Interviewer: The site combines an exposed tryptophan and small nonpolar side chains with scattered acidic and basic groups, so a binder has to cover greasy surface while accommodating charge. The target is PqqD, the pyrroloquinoline quinone biosynthesis peptide chaperone from Streptomyces. The binder is a nanobody, numbered sequentially along its chain.

Target: MTATVWRPALPPGGLLRTDAARGQEVLLLPERVVVLHGSARRVLELCDGQHTVDDITTQLTQQHPGSARAEDIAHFLTRLHAQGCLQ

Starting nanobody: QVQLVESGGGLVQAGGSLRLSCAASGNLANILSVGWYRQTPGSQRELVATIYREGGTYAGNTNYVDSVKGRFTISGDNAKNTVYLQMSSLKPEDTAVYYCNLRRYDRNTKEVYQYWGQGTQVTVSS

How does it sit?

Designer: Its CDR3 loop runs along the target's N-terminal stretch and reaches the helical residues beyond, while CDR1, CDR2 and some framework residues meet the target from H75 to Q83. All structures and outcomes here are predictions, with no measured affinity behind them. Each round is compared with the parent sequence, the best design so far.

Interviewer: The first mutation is E111I, in CDR3. The glutamate touches the target's V5, T52 and D54, and hydrogen-bonds to T52 and the backbone of V53 and D54, despite sharing D54's charge. What is the expected effect?

Designer: It is expected to diminish binding. Isoleucine keeps only the V5 contact, and the binder's V112 loses the target's A74. Removing the charge clash apparently does not make up for those losses.

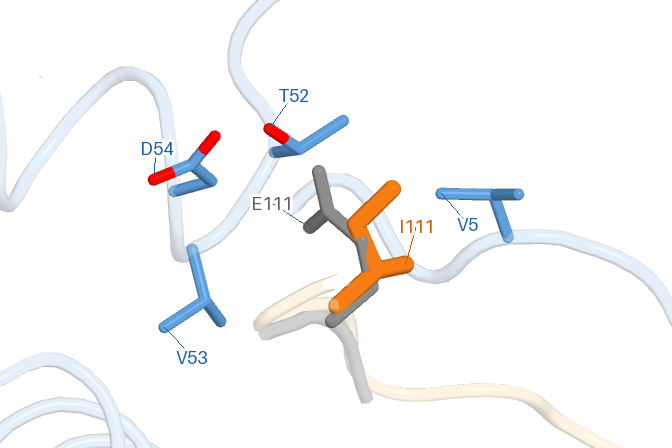
E111I beside target V5, T52, V53 and D54, with the old side chain gray, the new one orange and the target's residues blue. Dashes in these pictures mark polar contacts in a single prediction; a bond that most other predictions lack is treated as absent in the text.

Interviewer: E111L replaces the same hydrogen-bonding glutamate. Beneficial, detrimental or neutral?

Designer: It is predicted to be neutral. Leucine also gives up the hydrogen bonds, but reaches both V5 and T52 on the target. Losing those bonds therefore cannot be the whole story for isoleucine, whose branching near the backbone may fit less well.

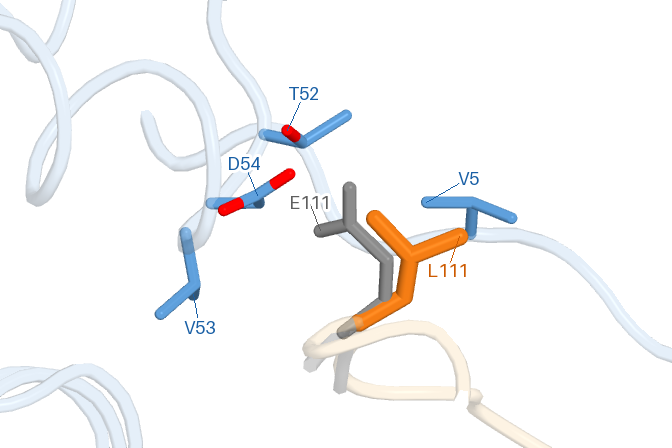
E111L with target V5, T52, V53 and D54.

Interviewer: Next is T50I+Y105G. In CDR2, T50 rests against the target's A82, and in CDR3, Y105 covers its A70, E71 and A74. Is this predicted to strengthen binding?

Designer: No, it is probably neutral. I50 only grazes the target's H81, and G105 makes no lasting contact. The binder's Y113 gains target A3, while its V112 loses A74. The contacts do not explain why losing a whole ring costs so little here.

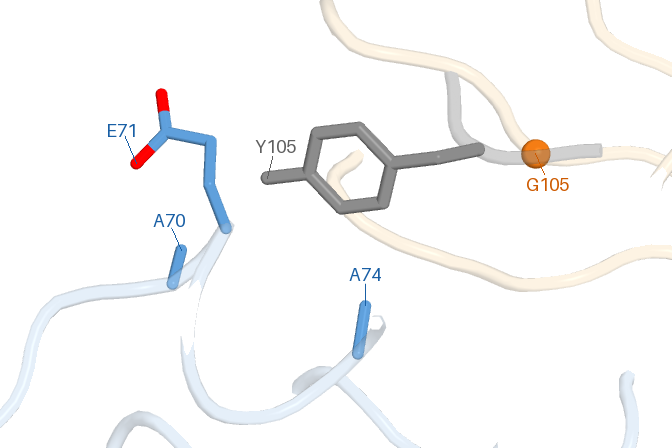
Y105G with target A70, E71 and A74.

Interviewer: Y105G+Q114T removes that ring along with CDR3's Q114, which pairs backbone to backbone with the target's T4 and leans on its W6. What is the impact on predicted binding strength?

Designer: Predicted strength decreases sharply. T114 keeps the backbone bond but loses W6, G105 is out of contact, and the binder's V112 again loses A74. Shrinking two side chains may uncover too much surface, though neither mutation can be blamed alone.

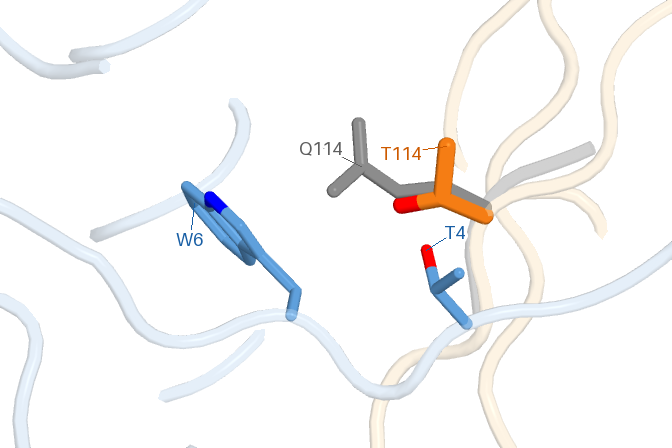
Q114T with target T4 and W6.

Interviewer: Q114E changes only that glutamine by the target's T4 and W6. Does it favour binding or disfavour it?

Designer: The model favours it, and Q114E enters the parent sequence. Glutamate has nearly the same shape and keeps both the T4 bond and the W6 contact. The added charge may help, but no new contact accounts for the gain.

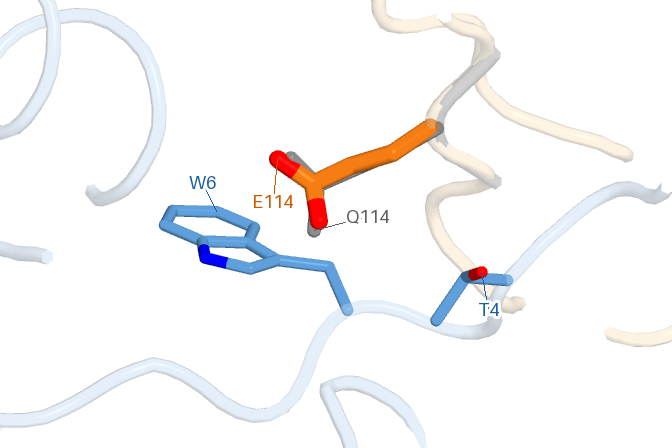
Q114E with target T4 and W6.

Interviewer: Now E111D+V112F. E111 has its hydrogen bonds around the target's T52 to D54. V112 pairs with the backbone of target W6 and nestles among W6, V53 and A74. How well is the nanobody expected to bind afterwards?

Designer: Probably far less well, and the prediction cannot place it reliably. Phenylalanine might overcrowd the valine's niche, and aspartate keeps the negative charge with less reach. Both are guesses without a dependable structure.

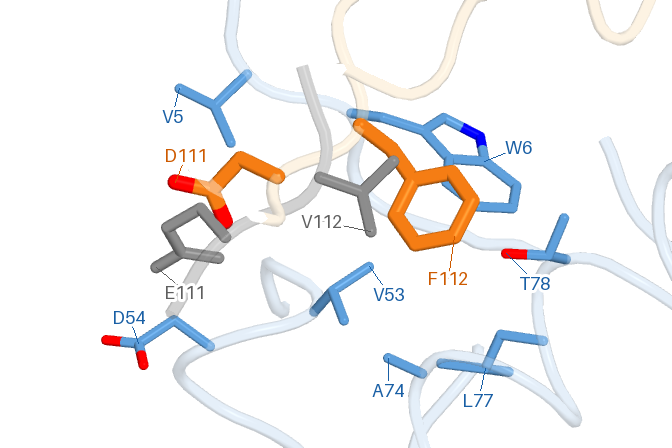
E111D+V112F with target V5, W6, V53, D54, A74, L77 and T78.

Interviewer: Y52L is in CDR2. In the current parent sequence, the tyrosine lies against the target's H75, T78 and R79 and hydrogen-bonds to H75 and R79. What should we expect?

Designer: It is expected to enhance binding, so Y52L is carried forward. Leucine drops those hydrogen bonds and settles against R79 and A82. The binder's Y113 gains target A3, while its N63 loses Q83 and its E114 loses W6. A compact nonpolar group may suit the alanine and the arginine's hydrocarbon stem better than a ring does.

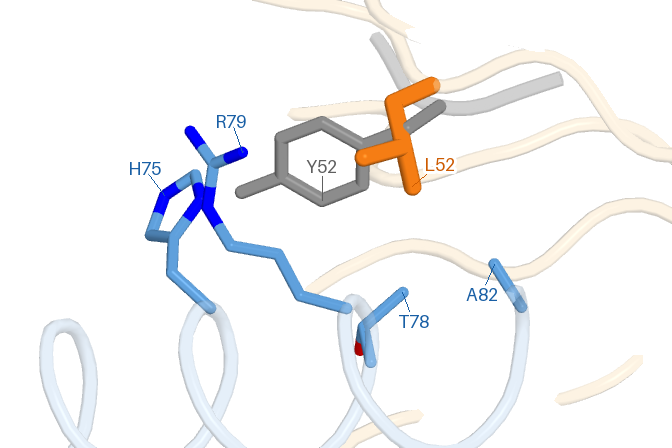
Y52L with target H75, T78, R79 and A82.

Interviewer: Y113D replaces the CDR3 tyrosine that lies over the target's A3 and V5. Which label does it get?

Designer: Detrimental, in the prediction. Aspartate only brushes the target's A3, T4 and V5, although the binder's N63 regains Q83. A short, charged side chain is presumably a poor cover for this nonpolar patch.

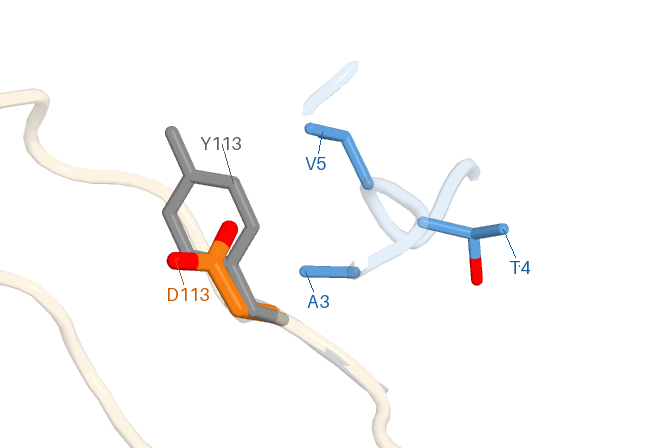
Y113D with target A3, T4 and V5.

Interviewer: Then Y105A. The tyrosine spans the target's A70, E71 and A74, and now also hydrogen-bonds to the E71 backbone. Is this mutation predicted to strengthen binding?

Designer: No, it is predicted to weaken binding greatly. Alanine holds no stable contact, and the binder's N63 returning to target Q83 does not compensate. The ring seems valuable as a lid on this helix. Yet glycine was tolerated alongside T50I in an earlier parent sequence, so the cost may depend on context.

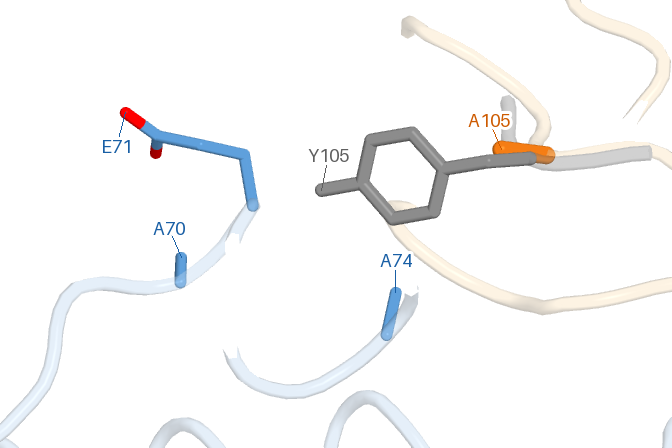
Y105A with target A70, E71 and A74.

Interviewer: In L52I+T109K, the leucine touches the target's R79 and A82, while CDR3's T109 hardly reaches its D54. What happens to modelled binding strength?

Designer: Predicted strength is essentially unaffected, so the parent sequence stays. Isoleucine keeps both contacts, and lysine remains at the fringe of D54 without forming a salt bridge. Each appears to do much the same job as the residue it replaces.

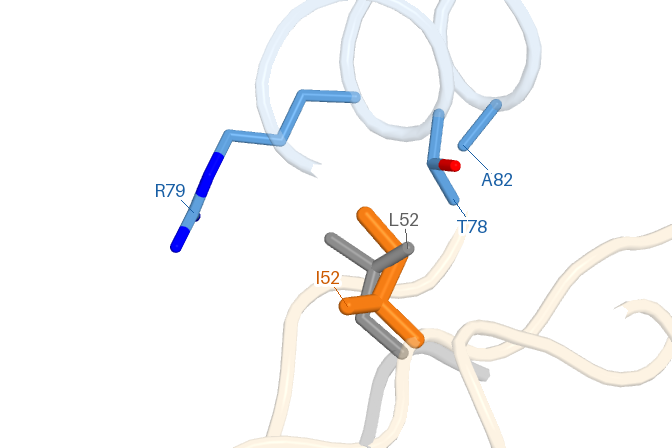
L52I with target T78, R79 and A82.

Interviewer: L32I makes the same swap in CDR1, where leucine sits against the target's H75 and T78. Favoured or disfavoured?

Designer: Disfavoured, by prediction. Isoleucine still touches both, but the binder's T50 and Y105 lose their hydrogen bonds to the backbone of target A82 and E71, and its K110 loses A70. The different branching may nudge the nanobody's seating.

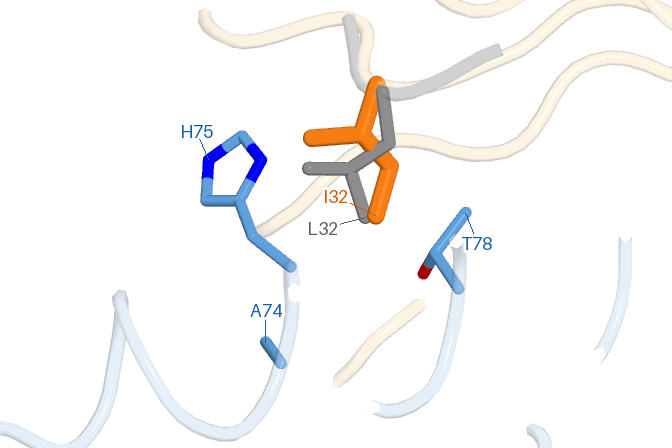
L32I with target A74, H75 and T78.

Interviewer: T50R replaces a threonine that touches the target's A82 and hydrogen-bonds to its backbone. How well is this version expected to bind?

Designer: Probably about as well as before. Arginine keeps the A82 contact without the hydrogen bond. The binder also loses the bond from Y105 to target E71, and the contacts of K110 with A70 and V112 with A74. Several of these went with L32I too, so they cannot by themselves explain that decline.

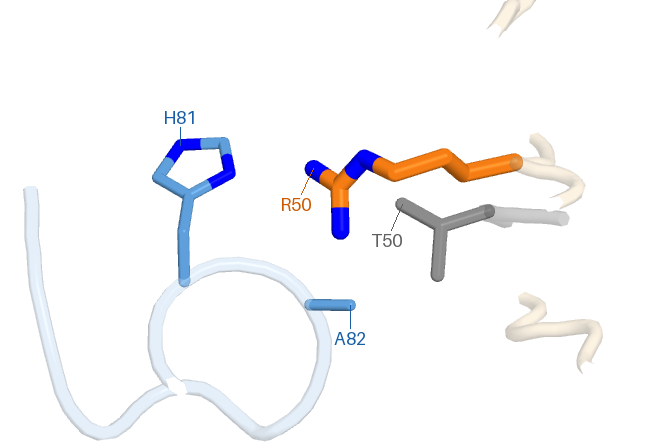
T50R with target H81 and A82.

Interviewer: R107V changes the CDR3 arginine that forms a salt bridge with the target's E71. What is the expected effect?

Designer: It is expected to have no real effect. Valine finds no consistent partner, and the binder's Y113 loses target A3. The bridge may contribute little because water competes well for surface charges.

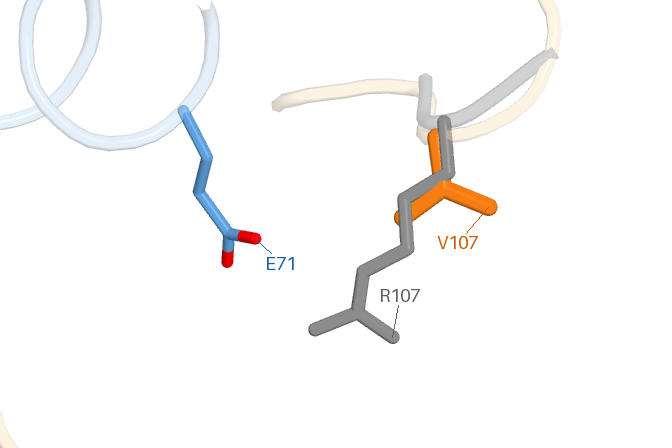
R107V with target E71.

Interviewer: L52D+Y113D puts aspartate where leucine meets the target's R79 and A82, and where tyrosine meets its A3 and V5. How would you label it?

Designer: Strongly detrimental in the model, which finds no trustworthy arrangement for the complex. Y113D was already unfavourable alone, and L52D seems to add to the damage. Even with the target's R79 nearby, a carboxylate may be a poor substitute for nonpolar contact.

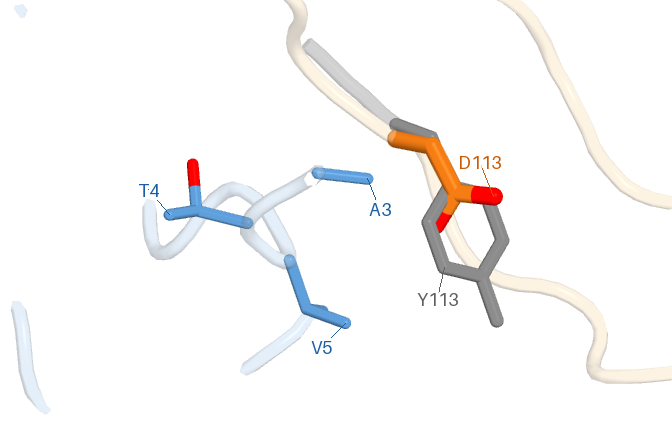
Y113D with target A3, T4 and V5.

Interviewer: Now Y105F+E111N. Y105 covers the target's A70, E71 and A74 and bonds to the E71 backbone. E111 hydrogen-bonds to target T52 and the backbone of V53 and D54, close to D54's negative charge. Is this predicted to strengthen binding?

Designer: Yes, it is, and both mutations join the parent sequence. Phenylalanine keeps all three contacts without the hydroxyl's bond. Asparagine touches V5 and T52 and preserves the hydrogen bonds while shedding the like charge. That relief is a plausible reason, but the two mutations are not tested separately.

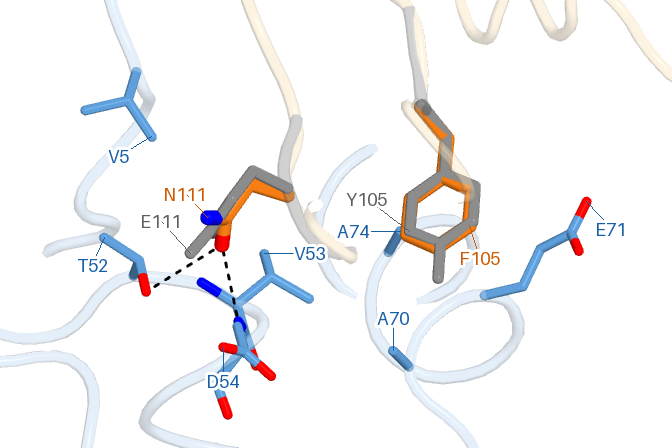
Y105F+E111N with target V5, T52, V53, D54, A70, E71 and A74.

Interviewer: R103K alters the CDR3 arginine that lies against the target's W6 and H81 and hydrogen-bonds to H81. What is the impact?

Designer: Computed binding strength is about the same, and the mutation is not kept. Lysine makes the same contacts, while the binder's Y37 gains a hydrogen bond to target H81 and its E114 regains W6. Either long, basic side chain seems to serve.

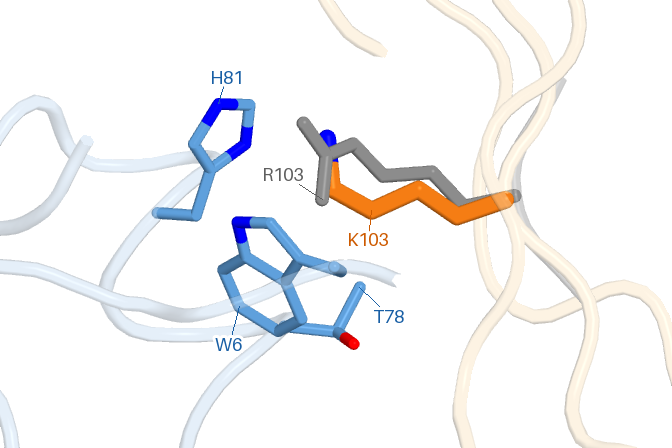
R103K with target W6, T78 and H81.

Interviewer: Which design comes out best overall?

Designer: The one carrying Y52L+Y105F+E111N+Q114E. It is predicted to bind far better than the start, with a confidently modelled interface.

Final nanobody: QVQLVESGGGLVQAGGSLRLSCAASGNLANILSVGWYRQTPGSQRELVATILREGGTYAGNTNYVDSVKGRFTISGDNAKNTVYLQMSSLKPEDTAVYYCNLRRFDRNTKNVYEYWGQGTQVTVSS

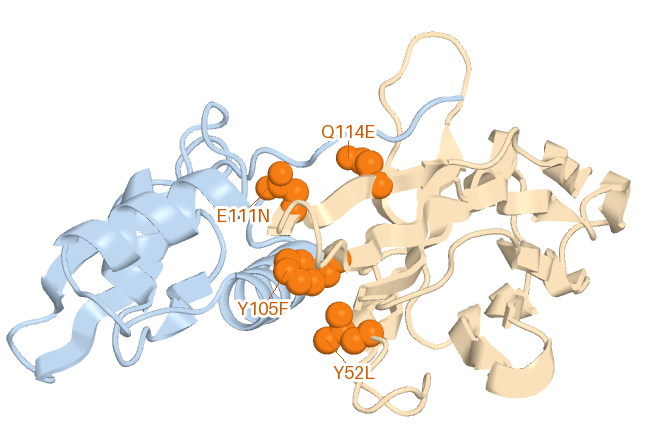
The whole final complex, with the target pale blue, the binder pale orange and the side chains that differ from the start as orange spheres.

Interviewer: So what does this target want from a binder?

Designer: The predictions favour a CDR3 that pairs its backbone with the target's T4 and W6, using valine at binder position 112 and glutamate at 114. They favour a ring at 113 over target A3 and V5, and another at 105 over A70, E71 and A74. At 111, a neutral hydrogen-bonding side chain appears to suit target T52 to D54, although that evidence comes paired with Y105F.

Along the target's helix, they favour leucine at binder position 32 against H75 and T78, a compact aliphatic residue at 52 against R79 and A82, and arginine or lysine at 103 by W6 and H81. Positions 50, 107 and 109 look more forgiving. The changes to avoid are isoleucine at 32 or 111, alanine at 105 and aspartate at 113, especially with another at 52, along with the pairs Y105G+Q114T and E111D+V112F.